# Tuning a minibinder against a Roseimicrobium host attachment protein

The starting design was a 93-residue minibinder for a host attachment protein from Roseimicrobium, possibly a single domain of it. All structures and binding outcomes here were computed, and none was measured.

Target: MNPPQFILVADRRTLKVFSSEGGNERLRLVNAIAIADHDEATPVAGLSRDGFAKQAACHMARLLKTYQPERWAFAAPPEVNGAILDELSPKWLSTLQDNLPRDLNHEAPRNLTKLFQRPLN

Starting design: PPELVKDRKNRIITLTAERNGVPLRFTGKYEPDEEKDMERVAYLAIDVMATLADEYADEGFDSIDLEYDKKTITAKFFDADGKLVDEVKVGTN

In silico complex, binder last:
């Protein structure tokens, strides 16, 4: 299994992009987005979650268009992970290498590579 | 804990914090209608500083300054003498 070289990590407030360039094998933070939340002072409702997922997916699509990775990996907390992916067009999903329904926002970049490694079947 | 300071006359927001004994400082200049957006970016900067501190832990820096301009965070790493020892850019859009 090849470790991912382009990883998107989201939580309820941020989206981070980690990439390893050519001869540099270490993941580096290359982009970080503050995801807009219209109801930050209000308890989250189903509509607020769907609005968050749509905005997160919009940022992700723009980033994938900008960086054009051959394959990418994704992590986000279980309560929003699937909702975010459901908002993403199938063309981006076709290159998704791996998905972890976990909050990895605070993980060191070197640990991200290890967490996405998995055995074949 | 992070400390936010606003200089409304010059339209500058400064956020200072500490992570594991390392001073962290973010400075952001904003246009008149961007104050709330700059506050959001300032809190993003805390998260970015923590990530960069972990990413570059083995490079012998004493402090990190983050500056925001034109949708780019520029992180400057300084040694104990205040000399710039590295500089990296992180996009925010």
């Amino acid at each position: 299994m090849n470790p991912p070289q382009f990883i998107l990590v989201a939580d309820r407030r941020t989206l981070k992009v980690f990439s390893s360039e050519g001869g540099n094998e270490r993941l580096r933070l290359v982009n970080a987005i503050a995801i807009a939340d219209h109801d930050e002072a209000t308890p989250v409702a189903g509509l607020s979650r769907d609005g968050f997922a749509k905005q997160a997916a919009c940022h992700m699509a723009r980033l994938l268009k900008t960086y054009q990775p051959e394959r990418w990996a994704f992590a986000a907390p279980p309560e929003v992970n699937g909702a975010i992916l459901d908002e993403l067009s199938p063309k981006w999903l076709s290159t998704l290498q791996d998905n972890l329904p976990r909050d990895l926002n605070h993980e060191a970049p070197r640990n991200l590579t290890k967490l996405f490694q998995r055995p074949l079947n | 804990p992070p400390e936010l300071v606003k200089d409304r006359k010059n339209r500058i927001i400064t956020l200072t914090a500490e992570r594991n004994g390392v001073p962290l400082r973010f400075t952001g200049k904003y246009e008149p209608d961007e104050e709330k957006d700059m506050e959001r970016v300032a809190y993003l900067a805390i998260d970015v500083m923590a990530t960069l501190a972990d990413e570059y832990a083995d490079e012998g820096f004493d402090s990190i300054d983050l500056e925001y301009d034109k949708k780019t965070i520029t992180a400057k790493f300084f040694d104990a003498d205040g000399k710039l020892v590295d500089e990296v850019k992180v996009g925010t859009n």

The binder's first helix lay across the target's strands, with L44 against target A32, I33 and A34, and V48, T51 and L52 around target L29. Binder D47 formed a salt bridge with target K16. In the binder's sixth strand, G91 hydrogen-bonded backbone to backbone with target V30 and A32. Each step was built on the best design so far and compared with it.

## Step 1: D54E

Helix residue D54 rested against target A108. Lengthening it to glutamate left predicted binding about the same, and the swap was not kept. E54 still met A108 and added a backbone hydrogen bond with target R110, perhaps offset by the loss of binder D47's salt bridge.

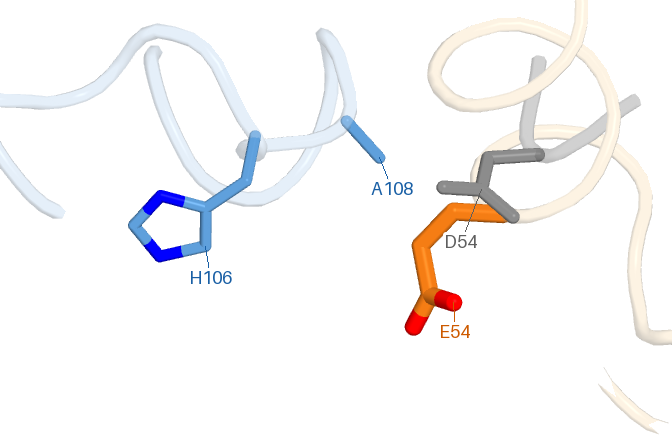
D54E near target H106 and A108, with the old side chain gray, the new one orange and target residues blue. Throughout, dashed lines are the polar contacts of just the one model drawn; the description keeps to bonds found in a majority of the models.

## Step 2: D58E

Loop residue D58 only grazed target R26. Glutamate here was predicted to improve binding, and this became the best design so far. E58 had no lasting target contact, so the contacts do not explain the gain.

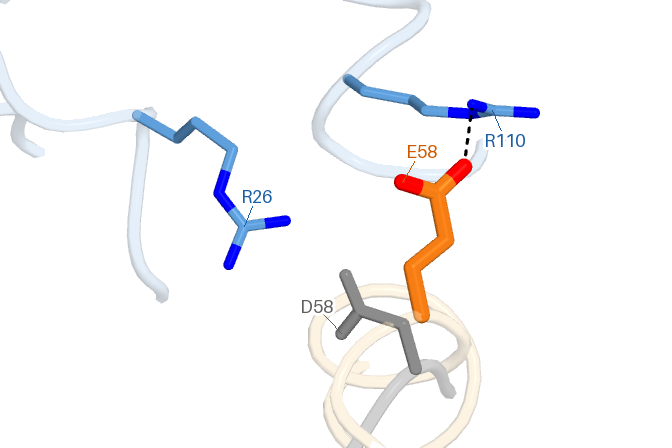
D58E with target R26 and R110.

## Step 3: T92V

T92, in the binder's terminal loop, brushed target N31, A32 and I33. With valine, predicted binding was far weaker, and threonine stayed. V92 still skimmed N31 and A32, but helix contacts with target K16, R28 and A108 were lost. Valine resembles threonine without the hydroxyl, so this spot may need some polarity.

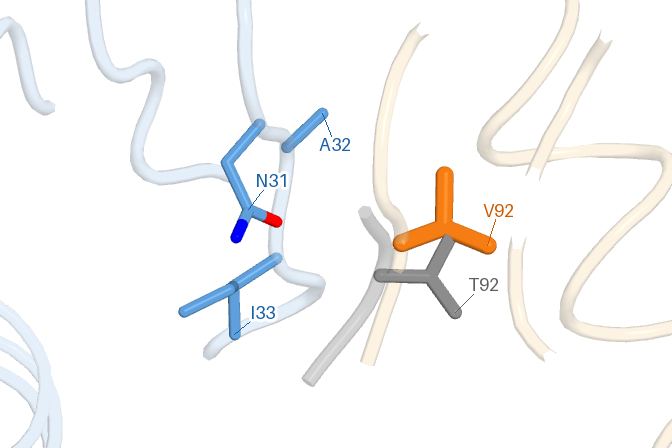
T92V with target N31, A32 and I33.

## Step 4: D47Y

Helix residue D47 lay against target K16 and paired with its charge. The tyrosine variant was predicted to bind much more weakly and was dropped. Y47 reached target R13 and T14, hydrogen-bonding to R13, but a neutral ring probably could not make up for the salt bridge.

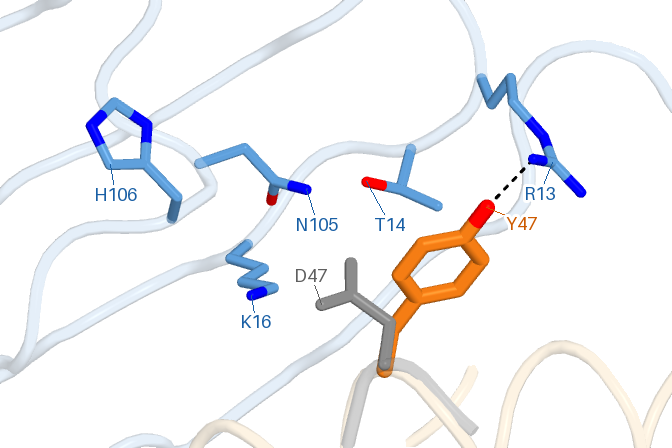
D47Y with target R13, T14 and K16.

## Step 5: Y56V

Y56, on the helix, touched target R28 only lightly in the best design so far. Valine was predicted to impair binding severely and was discarded. V56 made no consistent target contact. The ring may have mattered more than its light touch suggested, or valine may have suited the helix poorly.

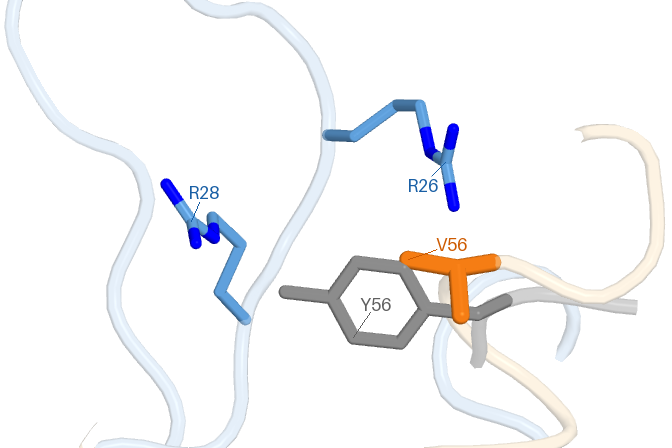
Y56V with target R26 and R28.

## Step 6: D47Q

Glutamine replaced the binder aspartate paired with target K16. Predicted binding weakened, and D47 remained. Q47 merely brushed target T14, K16 and N105. An amide is polar but uncharged, which suggests that polarity alone was not enough here.

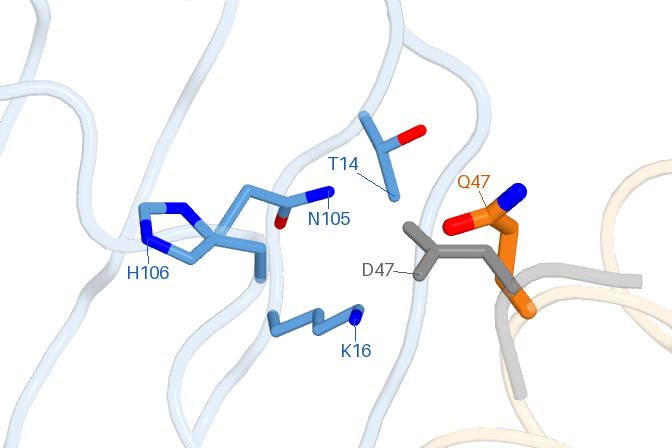
D47Q with target T14, K16 and N105.

## Step 7: K9E and K76Y

Neither K9, in a binder loop, nor K76, in the fifth strand, engaged the target. The double swap was predicted to bind more weakly and was set aside. Both new residues also stayed clear of the target, leaving the loss unexplained and attributable to neither alone.

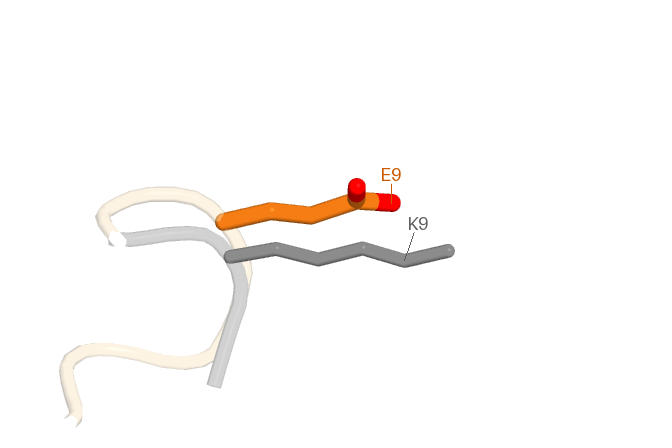
K9E, with the old binder laid onto the new pose and no target residue close enough to draw.

## Step 8: R40Q and L52S

On the helix, R40 leaned on target D37 and L52 on target L29. Together, these swaps were predicted to impair binding, and neither was kept. Q40 gained hydrogen bonds to target A36 and H38, but S52 left L29, and binder T51 lost target F18 and L29. Reduced nonpolar packing may have outweighed the new bonds, though the swaps were not separated.

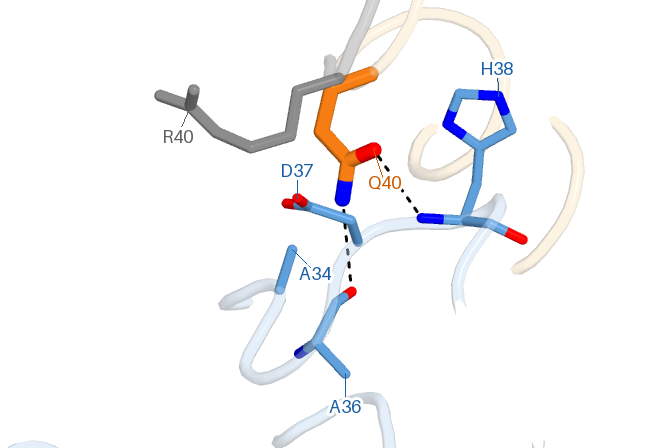
R40Q with target A34, A36, D37 and H38.

## Step 9: Y43F and D54H

Helix residue Y43 had no regular target partner, while D54 met target A108. Predicted binding was weaker for the pair, which was dropped. F43 stayed out of contact, and H54 kept A108 while adding a backbone hydrogen bond with target R110. These contacts do not account for the decline.

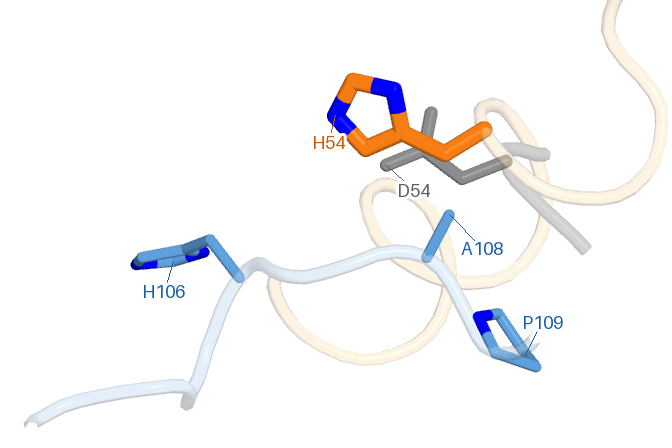
D54H with target H106, A108 and P109.

## Step 10: V90E

V90, in the sixth strand, nestled against target L29 and N31. Glutamate made predicted binding far weaker, so valine stayed. The complex could not be modelled with confidence. A charge beside nonpolar L29 would plausibly be costly, but that remains a guess.

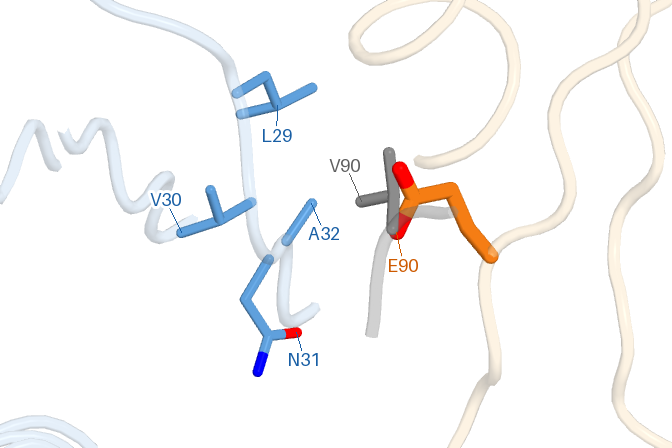
V90E with target L29, V30, N31 and A32.

## Step 11: L52M

L52 was among the helix residues covering target L29. Methionine was predicted to impair binding sharply and was not adopted. M52 lost its hold on the target, and binder E55 lost its hydrogen bond to the L29 backbone. As serine had also left L29, leucine's branched shape may matter beyond its hydrophobicity.

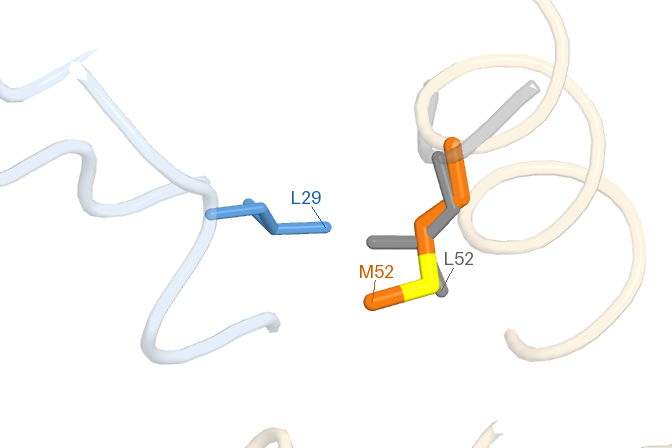
L52M with target L29.

## Step 12: T51E and G91R

Helix residue T51 hydrogen-bonded to target K16 and touched F18 and L29, while strand residue G91 paired with target V30 and A32. The combination was predicted to bind more weakly and was discarded. R91 preserved the backbone pairing. E51 formed a salt bridge with K16 and met target H106, but gave up F18 and L29. That lost packing is a possible cause, though either swap could be responsible.

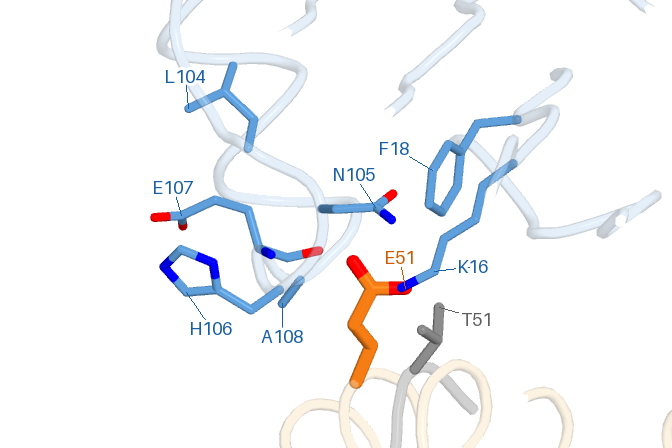
T51E with target K16, F18 and H106.

## Step 13: D47W

Tryptophan took the place of binder D47, the charge partner of target K16. Predicted binding fell steeply, and aspartate was retained. Like tyrosine, W47 settled against target R13 and T14 without a salt bridge, again suggesting that bulk was no substitute for charge.

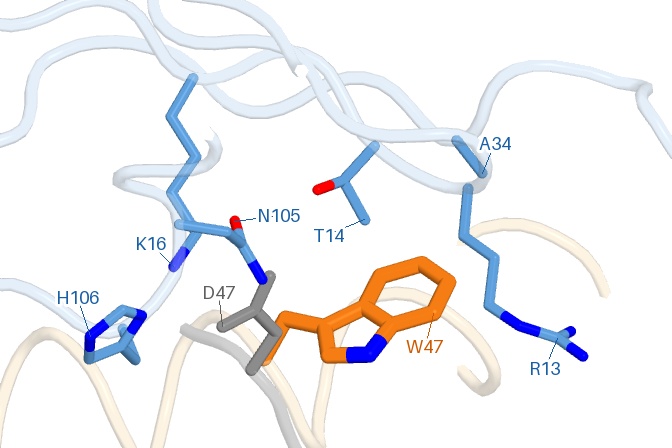
D47W with target R13, T14 and K16.

## Step 14: L24F and L66A

L24 and L66, in the binder's third and fourth strands, had no persistent target contacts. Predicted binding was stronger, and both swaps joined D58E in the best design so far. Neither new residue engaged the target, but binder R40 now touched target A34, and T92 gained a backbone hydrogen bond with target N31. One larger and one smaller side chain may have adjusted the binder's own packing, though neither can be credited alone.

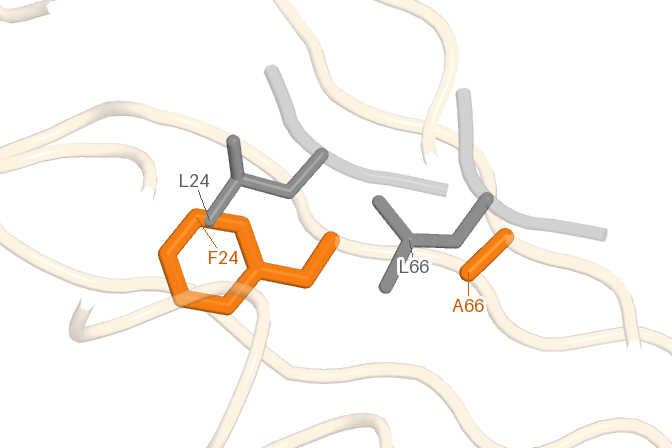
L24F and L66A, with no target residue close enough to draw.

## Step 15: E55R

Helix residue E55 formed a salt bridge with target R28, touched P109 and hydrogen-bonded to the L29 backbone. Reversing the charge scarcely changed predicted binding, and E55 stayed. R55 kept P109 and bonded to the backbone of target L27 instead, so the salt bridge was apparently replaceable.

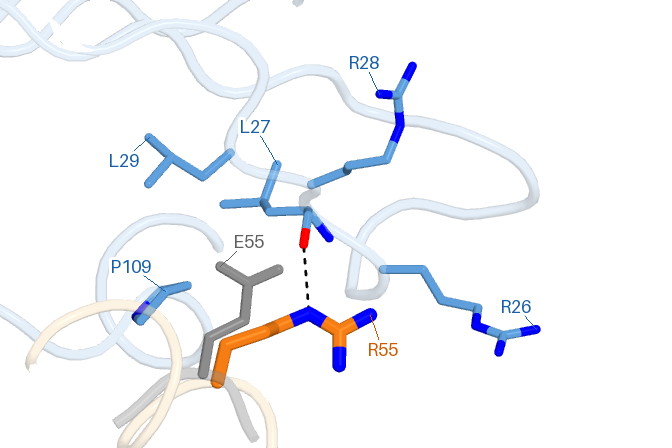
E55R with target L27, R28, L29 and P109.

## Step 16: D47E

Binder D47 still formed its salt bridge with target K16. The glutamate variant was predicted to bind about as tightly and was not carried forward. E47 paired with target R13 instead. As the neutral replacements had all fared worse, negative charge seemed to matter more than the exact partner.

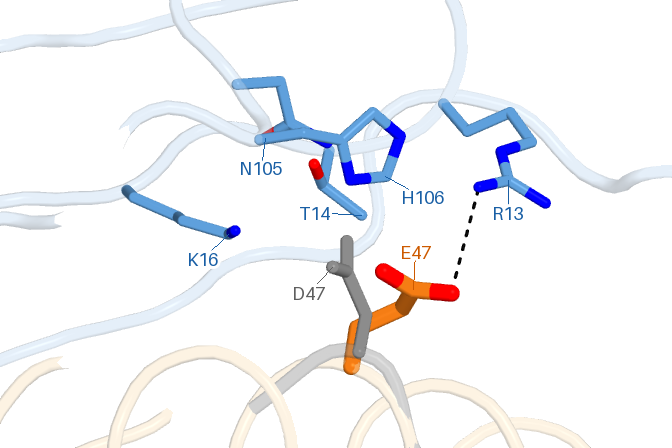
D47E with target R13, T14 and K16.

## Step 17: T92H

Loop residue T92 now made a backbone hydrogen bond with target N31. Histidine left predicted binding essentially level, so threonine remained. H92 traded that bond for contact with target I33. Its tolerance, unlike valine's, fit a preference for polar side chains here.

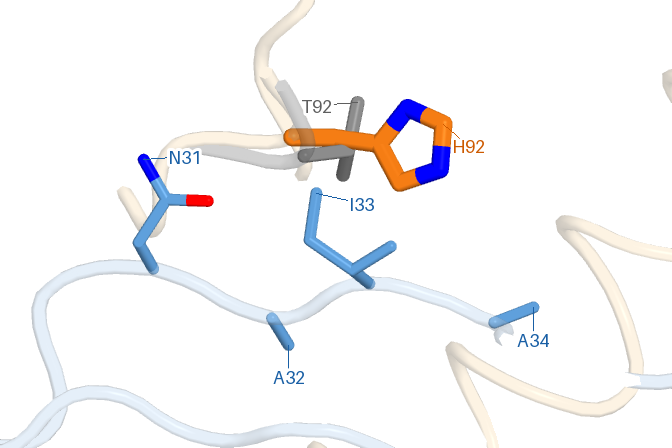
T92H with target N31, A32 and I33.

## Step 18: L4I and V90L

L4, in the first strand, was out of contact, while V90 sat against target L29 and N31. The pair was predicted to bind far more weakly and was dropped. I4 remained out of contact and L90 kept both partners, but binder T92 and N93 lost their backbone bonds with N31. The larger leucine may have displaced the chain's end, although L4I could also have contributed.

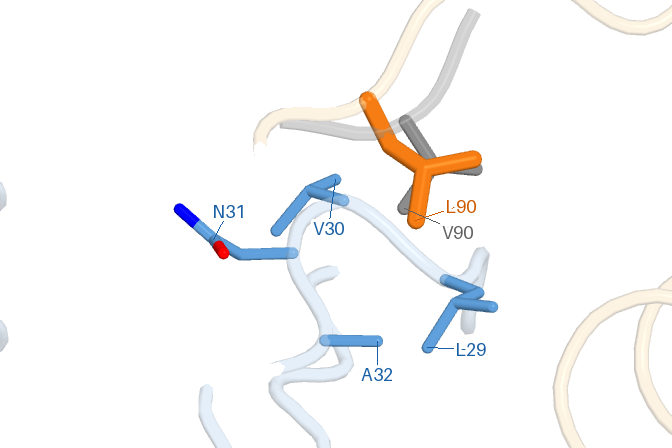
V90L with target L29, V30, N31 and A32.

## The final design

The best design overall came from step 14 and carried D58E, L24F and L66A. It was predicted to bind far more tightly than the start, with a confidently modelled interface, although none of its new side chains held a lasting target contact.

Final design: PPELVKDRKNRIITLTAERNGVPFRFTGKYEPDEEKDMERVAYLAIDVMATLADEYAEEGFDSIDAEYDKKTITAKFFDADGKLVDEVKVGTN

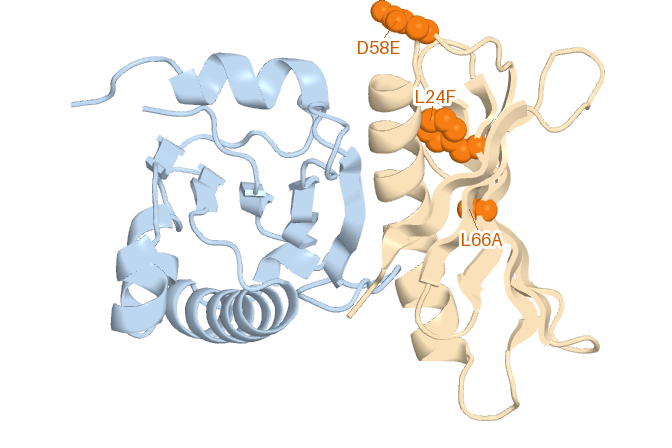
The final complex, with the target pale blue, the binder pale orange and the changed side chains as orange spheres.

## What this target wants

The predictions favored a helix and strand meeting around target L29, with binder V48, T51, L52 and V90 covering it and L44 lying against target A32 to A34. Backbone hydrogen bonds from binder positions 91 to 93 lined target V30 to A32. Position 47 favored an acid within reach of target K16 or R13, position 56 favored tyrosine over valine near target R28, and position 92 accepted polar threonine or histidine. Position 54 tolerated either acid, and position 55 either charge.

The predictions argued against neutral or aromatic residues at 47, methionine at 52, glutamate at 90 and valine at 92. Serine at 52, glutamate at 51 and leucine at 90 were also suspect, though tested only in pairs. Overall, they favored preserving the central contacts while exploring positions outside them.